# A nanobody against a mixed polar and hydrophobic helical surface

A surface that mixes oily and charged side chains sets a binder two tasks. It must cover the hydrocarbon closely, and it must offer new partners to the polar groups it deprives of water. The largely helical site considered here, on an RNA-binding protein from a bacterium of the FCB group, demands both of a nanobody.

Target: MRNSERKPEPEQINKILSKIVSSKALKKGIINVRIEDLWKKVMGENVGKYTQKVEYKNSTLYVYLSSSVLRSELSYGTDKIISLLNSEIGENTISKIIFT

Starting nanobody: QVQLQESGGGLVQPGGSLRLSCTASESISSFLFVGWYRQISGKERELVARIMIGSGITDYSDSVKGRFTITRDNTKNTVYLQMNSLKRGDTAVYYCNARGLIGRRPVNIWGQGTQVTVSS

Predicted starting complex, target first:
């Protein structure tokens, strides 16, 4: 068989987008479209189950959680969560996380 | 009912190494956090190291940074604590702790503990 199966790889797509998205405005638009998927990828399935919504505005990530206990637990590690998210983006895009 | 089984404790000389294991009776991917706490004789239990199961984000107490490493192996339902450059002050009972949520209710599970003794 010619042309063995091709699969879209999220990691390859992210690498291409990082190279193309050099302006702050364009990168911000891409983050808003994919921000919830990024959160779930980074934080894992268990945190994702309790995540109602994720929004990005003005360098701040707003995370809406269905559990006050999870909100309290995650607030403890905010700096590390920011570092991991920015590493996945490839730039220091997020400066603050607010859990609501 | 989830249970945690610690192993790997023992007697070691200063400067030596030990690796603690914490194996869960269910998949550790069900938890949010798994970590190690220790109780030094006459003191309250204190955090040593913690890992967020989904993200792999780690947190260490200042007293063990650079010497201890927490890792996970989801295929074995196990979290490890590699303890290097051990000091007499590391002598304690080490407890595995797992935290998660069932619905909106917190679950906080402790192991029985394993003794680590660092003798001069």
């Amino acid at each position: 068989m010619r042309n063995s199966e091709r699969k879209p790889e999220p990691e390859q797509i992210n690498k291409i987008l990082s190279k193309i998205v050099s302006s702050k405005a364009l990168k911000k638009g891409i983050i808003n479209v994919r921000i919830e998927d990024l959160w779930k990828k980074v934080m894992g399935e268990n945190v994702g189950k309790y995540t109602q919504k994720v929004e990005y505005k003005n360098s701040t990530l707003y995370v809406y959680l269905s559990s006050s206990v999870l909100r309290s637990e995650l607030s403890y590690g905010t700096d590390k969560i920011i570092s991991l998210l920015n590493s996945e983006i490839g730039e220091n895009t997020i400066s603050k996380i607010i859990f609501t | 009912q989830v249970q945690l089984q610690e192993s790997g404790g023992g007697l070691v000389q200063p400067g030596g190494s030990l690796r603690l294991s914490c194996t869960a009776s269910e998949s550790i991917s069900s938890f949010l956090f798994v970590g190690w706490y220790r109780q030094i004789s006459g003191k309250e239990r204190e955090l040593v190291a913690r890992i967020m199961i989904g993200s792999g984000i780690t947190d260490y107490s200042d007293s063990v940074k650079g010497r201890f490493t927490i890792t996970r192996d989801n295929t074995k339902n196990t979290v490890y604590l590699q303890m290097n450059s051990l000091k007499r002050g590391d002598t304690a009972v080490y407890y595995c702790n797992a935290r998660g949520l069932i619905g909106r209710r917190p679950v906080n599970i402790w192991g029985q503990g394993t003794q680590v003794t660092v003798s001069s």

Residues are numbered sequentially along each chain, without an antibody numbering scheme. All structures and effects on binding described here come from computation, not experiment.

At the start, the binder's CDR1 loop hydrogen-bonds through its backbone to target Asn46. CDR2 covers target Met43, Leu74, Lys80, Ile81 and Leu84, while CDR3 lies over target Tyr50 and Val69. Binder Arg50 and Arg99 both form salt bridges with target Glu73. Each round makes one or more swaps in the running best, initially this starting design.

## The loops around Glu73 and Tyr50

In round 1, F33W, I102L and G103S together leave the nanobody a stronger predicted binder. In CDR1, Phe33 rests against target Glu73, whereas the larger Trp33 only grazes it. In CDR3, position 102 loses its faint contact with target Tyr50, and the backbone hydrogen bond to that tyrosine passes from Gly103 to Arg104. Binder Leu32 trades target Asn46 for Glu73, Met52 leaves target Met43, and Asp59 loses its salt bridge to target Lys80. These contacts do not readily explain the gain, but all three swaps carry forward.

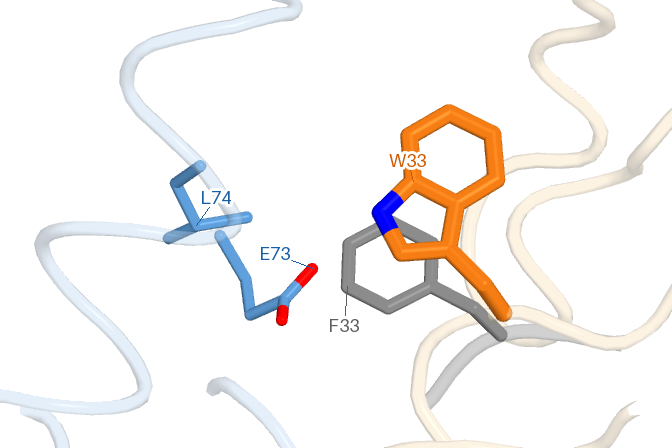
F33W beside target Glu73 and Leu74, with the old side chain gray, the new one orange and target residues blue. Each close-up shows one of several predicted models, with close polar atoms joined by dashes; the discussion ignores those that don't recur across predictions.

Predicted binding after G54S, L101I and S103G, in round 2, is far worse than that of the running best. Binder Gly54 skirts target Val42, Met43 and Gly44, Leu101 lies against target Tyr50 and Val69, and Ser103 brushes Tyr50. The variant cannot be placed reliably on the target. A side chain at 54 or altered branching at 101 might disturb the fit, but the effects cannot be separated.

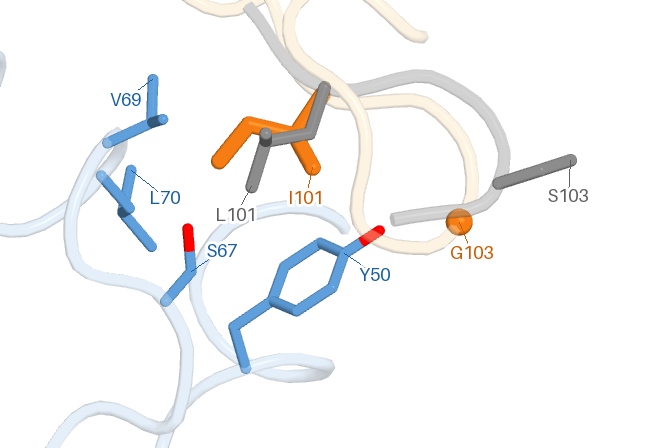
L101I and S103G near target Tyr50, Ser67, Val69 and Leu70.

With W33F, R99E and L101I in round 3, the binder is predicted to grip the target far worse. No dependable binding arrangement emerges. Besides shrinking the ring at 33 and reshaping the Leu101 contact, these swaps put an acid where binder Arg99 pairs with target Glu73. Repulsion between the carboxylates is a plausible contributor.

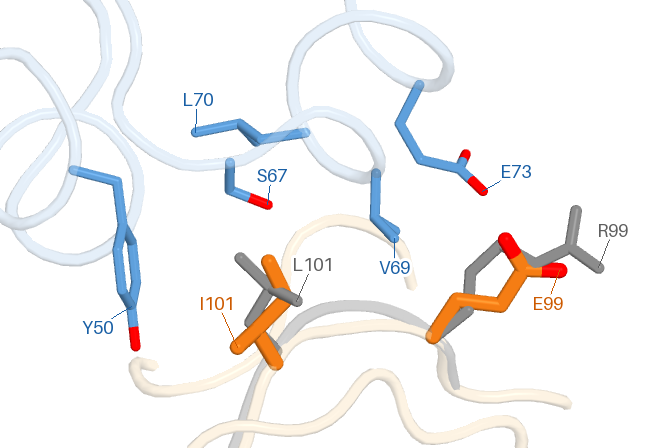
L101I and R99E laid onto the earlier design's pose, with target Tyr50, Val69, Leu70 and Glu73.

## The Met43 patch and the surrounding contacts

Against the target, S55R alone makes for a far worse predicted binder in round 4. The small Ser55 of CDR2 nestles against target Met43, and with arginine there the complex has no well-defined geometry. A long, charged side chain probably cannot be accommodated so close to this hydrophobic patch.

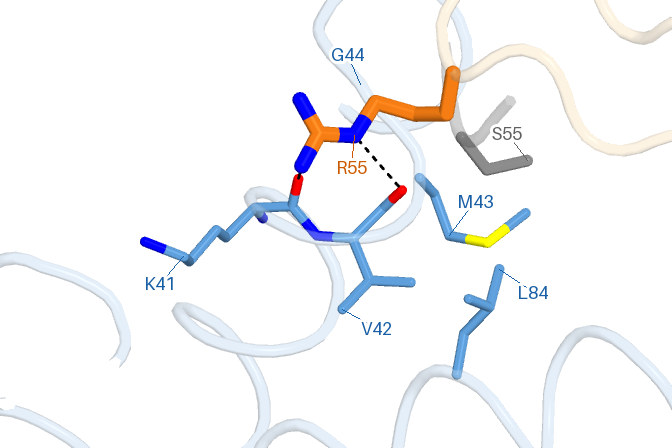
S55R beside target Lys41, Val42, Met43, Gly44 and Leu84.

Round 5 combines L32A, R50W and R104N, leaving a much weaker binder by prediction. Binder Leu32 covers target Leu70, Glu73 and Leu74, a surface alanine is too short to span. Arg104 lies along target Tyr50 and bonds to it through the backbone, while Arg50 only skims target Tyr76. The variant's placement is uncertain, so lost hydrophobic cover is just one possible cause.

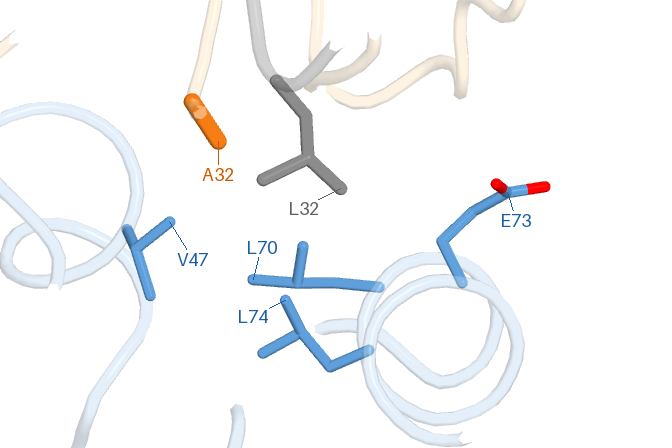
L32A among target Val47, Leu70, Glu73 and Leu74.

After S29D, I57V and L101V in round 6, computed binding is worse than that of the running best. Position 29 stays at the fringe of target Asn46. Val57, a carbon shorter than isoleucine, keeps target Lys80 and Leu84 but loses Ile81. Val101 retains target Tyr50 and Val69, adding contact with Ser67 and a backbone hydrogen bond to Tyr50. Binder Ser55 and Ser103 also gain hydrogen bonds, to target Val42 and Tyr50 respectively. The lost Ile81 contact may matter, but more hydrogen bonds evidently do not guarantee a better outcome.

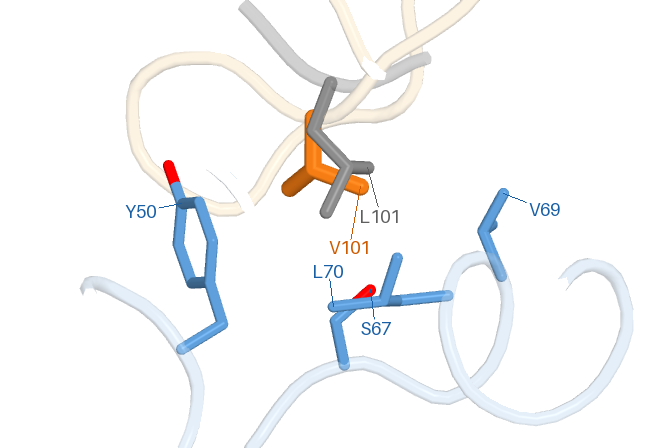
L101V against target Tyr50, Ser67, Val69 and Leu70.

With S30Q, S55Y and R99K, the round 7 binder has a far poorer predicted grip. Its position on the target is unresolved. Binder Ser30 bonds to target Asn46 through its backbone, which glutamine could in principle also do. Tyrosine, however, brings bulk to the Ser55 contact with target Met43, and lysine keeps the charge facing target Glu73 without arginine's forked hydrogen-bonding group. Either could contribute.

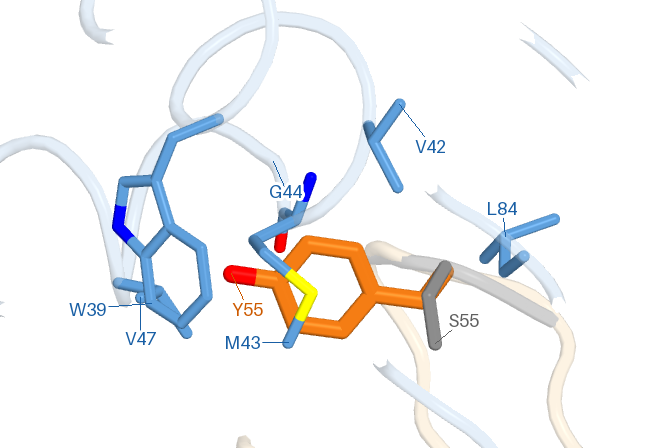
S55Y laid onto the earlier design's pose, near target Trp39, Val42, Met43 and Leu84.

In round 8, G54S, I57N and R99D make for a far worse binder in the model. Serine adds a side chain near target Val42 to Gly44. Asparagine puts a polar amide where binder Ile57 covers target Lys80, Ile81 and Leu84, and aspartate reverses the charge opposite target Glu73. No reliable complex results, and any of the three could be responsible.

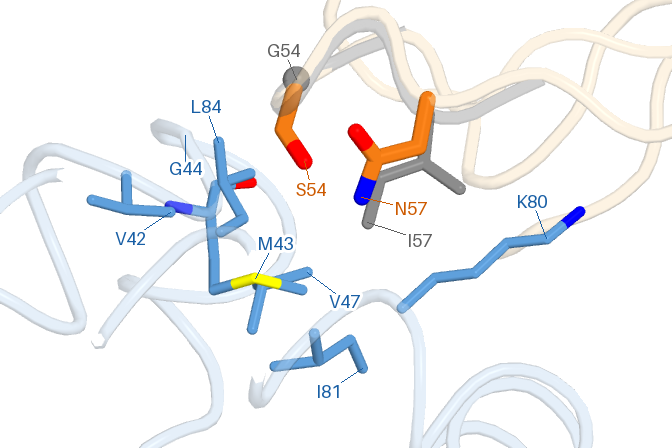
I57N and G54S laid onto the earlier design's pose, with target Val42, Met43, Lys80, Ile81 and Leu84.

## The Val69 face and the Glu45 edge

W33F, L102I and P106A leave the nanobody a weaker predicted binder in round 9. The first two reverse swaps from round 1, at positions with little direct contact. The third removes the proline ring that rests on target Val69 and stiffens CDR3. Less cover or a looser loop might explain the decline, though the modelled complex is too uncertain to tell.

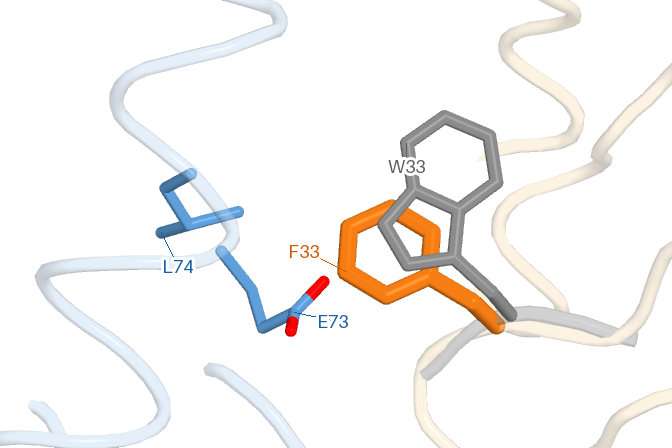
W33F beside target Glu73 and Leu74.

In round 10, predicted binding after L101V alone is far worse than that of the running best. Binder Leu101 spans target Tyr50 and Val69, and the shorter valine variant finds no convincing placement. Yet Val101 keeps both contacts in round 6, so short reach is an incomplete explanation. Its effect seems to depend on the rest of the binder.

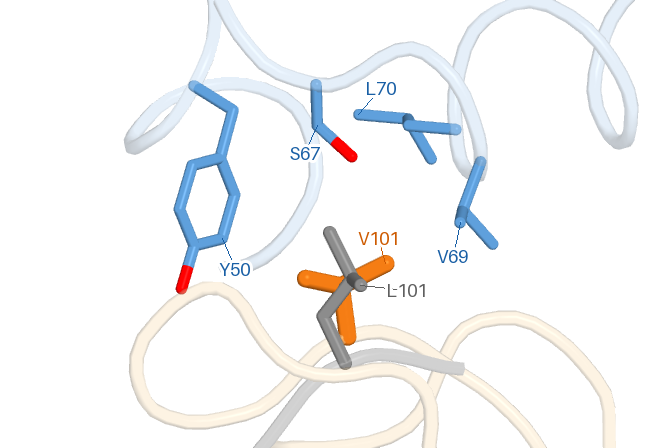
L101V near target Tyr50, Ser67, Val69 and Leu70.

With P106M in round 11, the binder is expected to grip the target better. Pro106 in CDR3 touches target Val69, while methionine keeps that contact and extends to Glu73. The long, flexible side chain probably covers more of the helix, enough to outweigh the loss of binder Arg104's backbone hydrogen bond to target Tyr50. Met106 joins the running best.

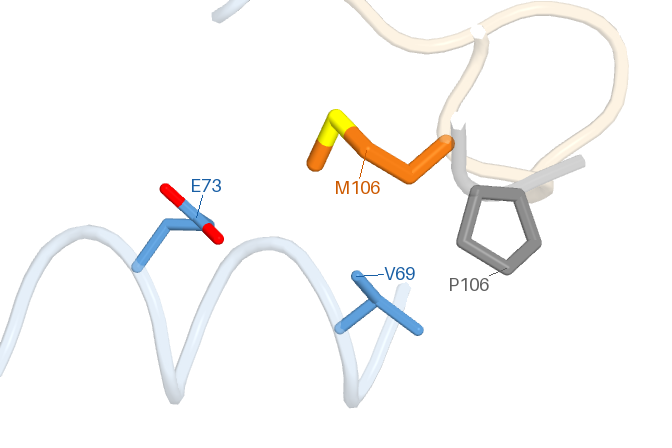
P106M against target Val69 and Glu73.

Round 12's F31Y makes for an essentially unchanged binder by prediction. Either ring at this CDR1 position has only glancing contact with target Asn46, so the added hydroxyl apparently has little to do. Binder Leu101 loses its contact with target Val69 without evident cost. Phe31 stays.

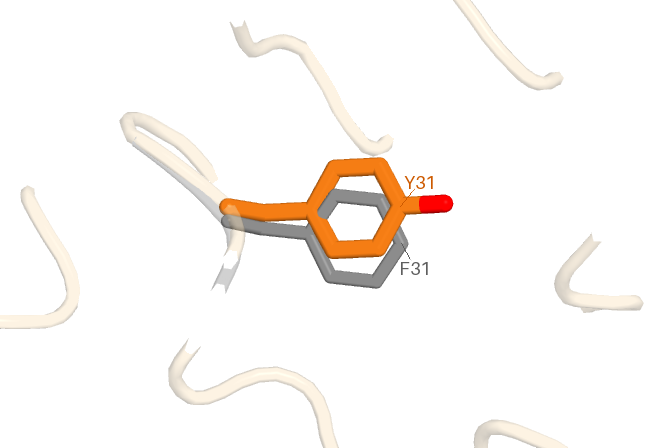
F31Y, with no target residue close enough to be drawn.

S29R, L101Q and R104Q leave a far weaker predicted binder in round 13. Arg29 gives up serine's hydrogen bond to target Glu45 and forms no salt bridge in its place. Gln101 keeps target Tyr50 and bonds to Ser67, but loses leucine's contacts with Val69 and Leu70 and its backbone bond to Asn46. Gln104 drops arginine's bond to the backbone of target Ser66. A polar contact seems poor compensation for these combined losses.

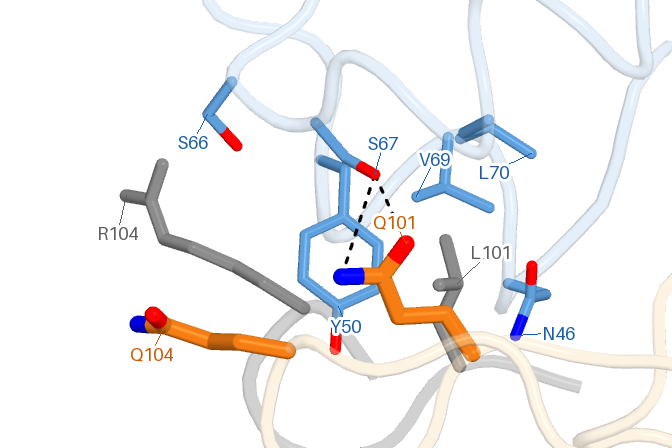
L101Q and R104Q among target Asn46, Tyr50, Ser66, Ser67, Val69 and Leu70.

Modelled binding after M52L, G54S and L101W, in round 14, falls far below that of the running best. Leucine introduces a branch where binder Met52 meets target Leu74, serine again replaces Gly54, and a large indole takes leucine's place among target Tyr50, Val69 and Leu70. Crowding is plausible, but there is no trustworthy arrangement in which to check it.

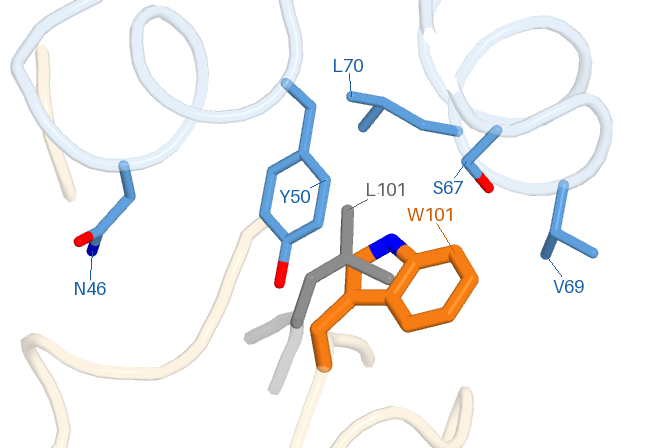
L101W near target Asn46, Tyr50, Ser67, Val69 and Leu70.

With S29D alone in round 15, the predicted grip is about the same. Binder Ser29 hydrogen-bonds to target Glu45, whereas aspartate merely brushes Glu45 and Asn46. A bond at the edge of an interface competes with water and may be worth little. The swap is not retained.

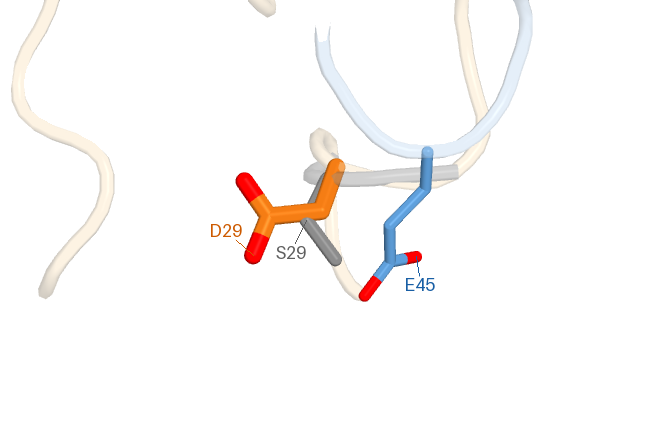
S29D beside target Glu45.

## From Glu45 across to Lys80

Against the target, round 16's S29D, D59N and L101V make for a far better predicted binder. Asp29 sits near the like charge of target Glu45, hardly an obvious benefit. In CDR2, Asp59 has no steady contact, and neutral Asn59 only grazes target Lys80. Val101 keeps the backbone bond to target Asn46 and the contacts with Tyr50 and Leu70, but leaves Val69. Binder Ser55 gains contact with target Val42.

The contacts do not account for so large a gain. S29D alone is neutral, L101V alone is harmful before Met106 is present, and D59N has no separate test. One possibility is that Met106, by covering Val69, allows a shorter residue at 101. All three swaps enter the running best.

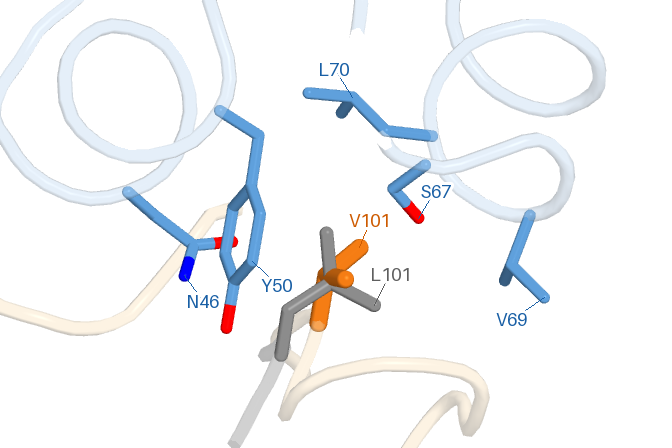
L101V among target Asn46, Tyr50, Ser67, Val69 and Leu70.

In round 17, L32E, S55P and R99N leave the binder far weaker by prediction. Glutamate replaces binder Leu32 next to target Glu73, while asparagine removes Arg99's counterbalancing charge. Proline lacks a backbone NH and could disrupt the backbone-to-backbone bond between binder Ser55 and target Val42. These liabilities remain inferences, since the variant cannot be positioned with confidence.

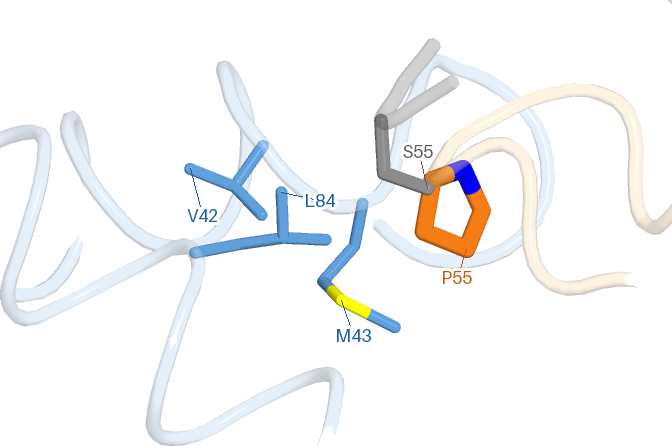
S55P beside target Val42, Met43 and Leu84.

Computed binding after D29S, R99P and V101F, in round 18, is much worse than that of the running best. Serine removes the like charge near target Glu45, but proline forfeits Arg99's salt bridge to target Glu73 and constrains CDR3. Phenylalanine also adds bulk where Val101 fits against target Tyr50 and Leu70. The latter two swaps are the likelier culprits, although no credible complex is available to show it.

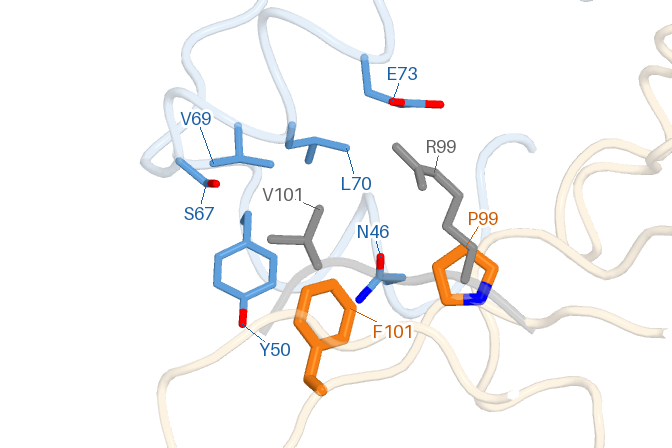
V101F and R99P laid onto the earlier design's pose, with target Asn46, Tyr50, Leu70 and Glu73.

With S30D, R50N and L102I in round 19, the binder is predicted to grip far worse. Asp30 keeps the backbone bond to target Asn46 and gains a salt bridge to Lys49, but lies near the acidic Glu45. Asn50 loses arginine's salt bridge to target Glu73, and position 102 remains marginal. Binder Asn59 and Val101 gain hydrogen bonds to target Lys80 and Tyr50, while Leu32 loses target Asn46 and Ser103 its bond to Tyr50. A new ion pair at the rim probably cannot offset the added repulsion and the lost pairing with Glu73.

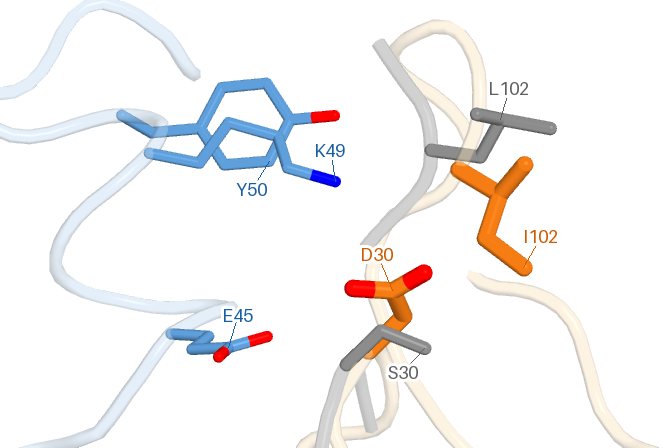
S30D and L102I near target Glu45, Lys49 and Tyr50.

## The interface as a whole

The best design overall comes from round 16 and carries S29D, F33W, D59N, L101V, I102L, G103S and P106M. It is predicted to bind far better than the starting nanobody, with a confidently modelled interface.

Final nanobody: QVQLQESGGGLVQPGGSLRLSCTASESIDSFLWVGWYRQISGKERELVARIMIGSGITNYSDSVKGRFTITRDNTKNTVYLQMNSLKRGDTAVYYCNARGVLSRRMVNIWGQGTQVTVSS

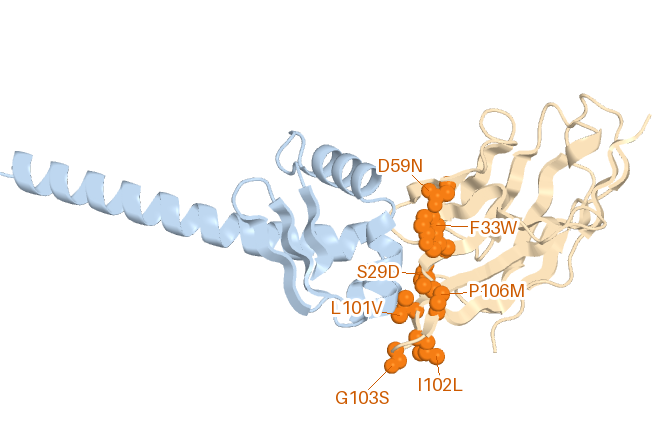
The final complex, with the target pale blue, the binder pale orange and side chains that differ from the start as orange spheres.

The predictions favor surrounding target Glu73 with complementary partners: salt bridges from binder Arg50 and Arg99, a hydrogen bond from Trp33, and close cover from Leu32 and Met106. Every variant that replaces either arginine fares far worse, though always with other swaps present.

On the hydrophobic surfaces, they favor aliphatic side chains of suitable size. Binder Met106, the only swap to help on its own, spans target Val69 and Glu73, and Ile57 covers target Lys80, Ile81 and Leu84. Position 101, against target Tyr50 and Leu70, suits leucine or valine depending on the surrounding sequence. Small residues are favored near target Val42 and Met43, with serine at binder position 55 and, less certainly, glycine at 54. Backbone hydrogen bonds complete the fit, from binder Ser30 and Val101 to target Asn46, Thr58 to Lys80, and Ser103 to Tyr50 and Ser67.

Binder positions 29 and 31 tolerate the modest single swaps tried. Elsewhere, the predictions argue against acids facing Glu73, bulk at 55, aromatic or polar residues at 101, and trading hydrophobic cover for extra polar contacts.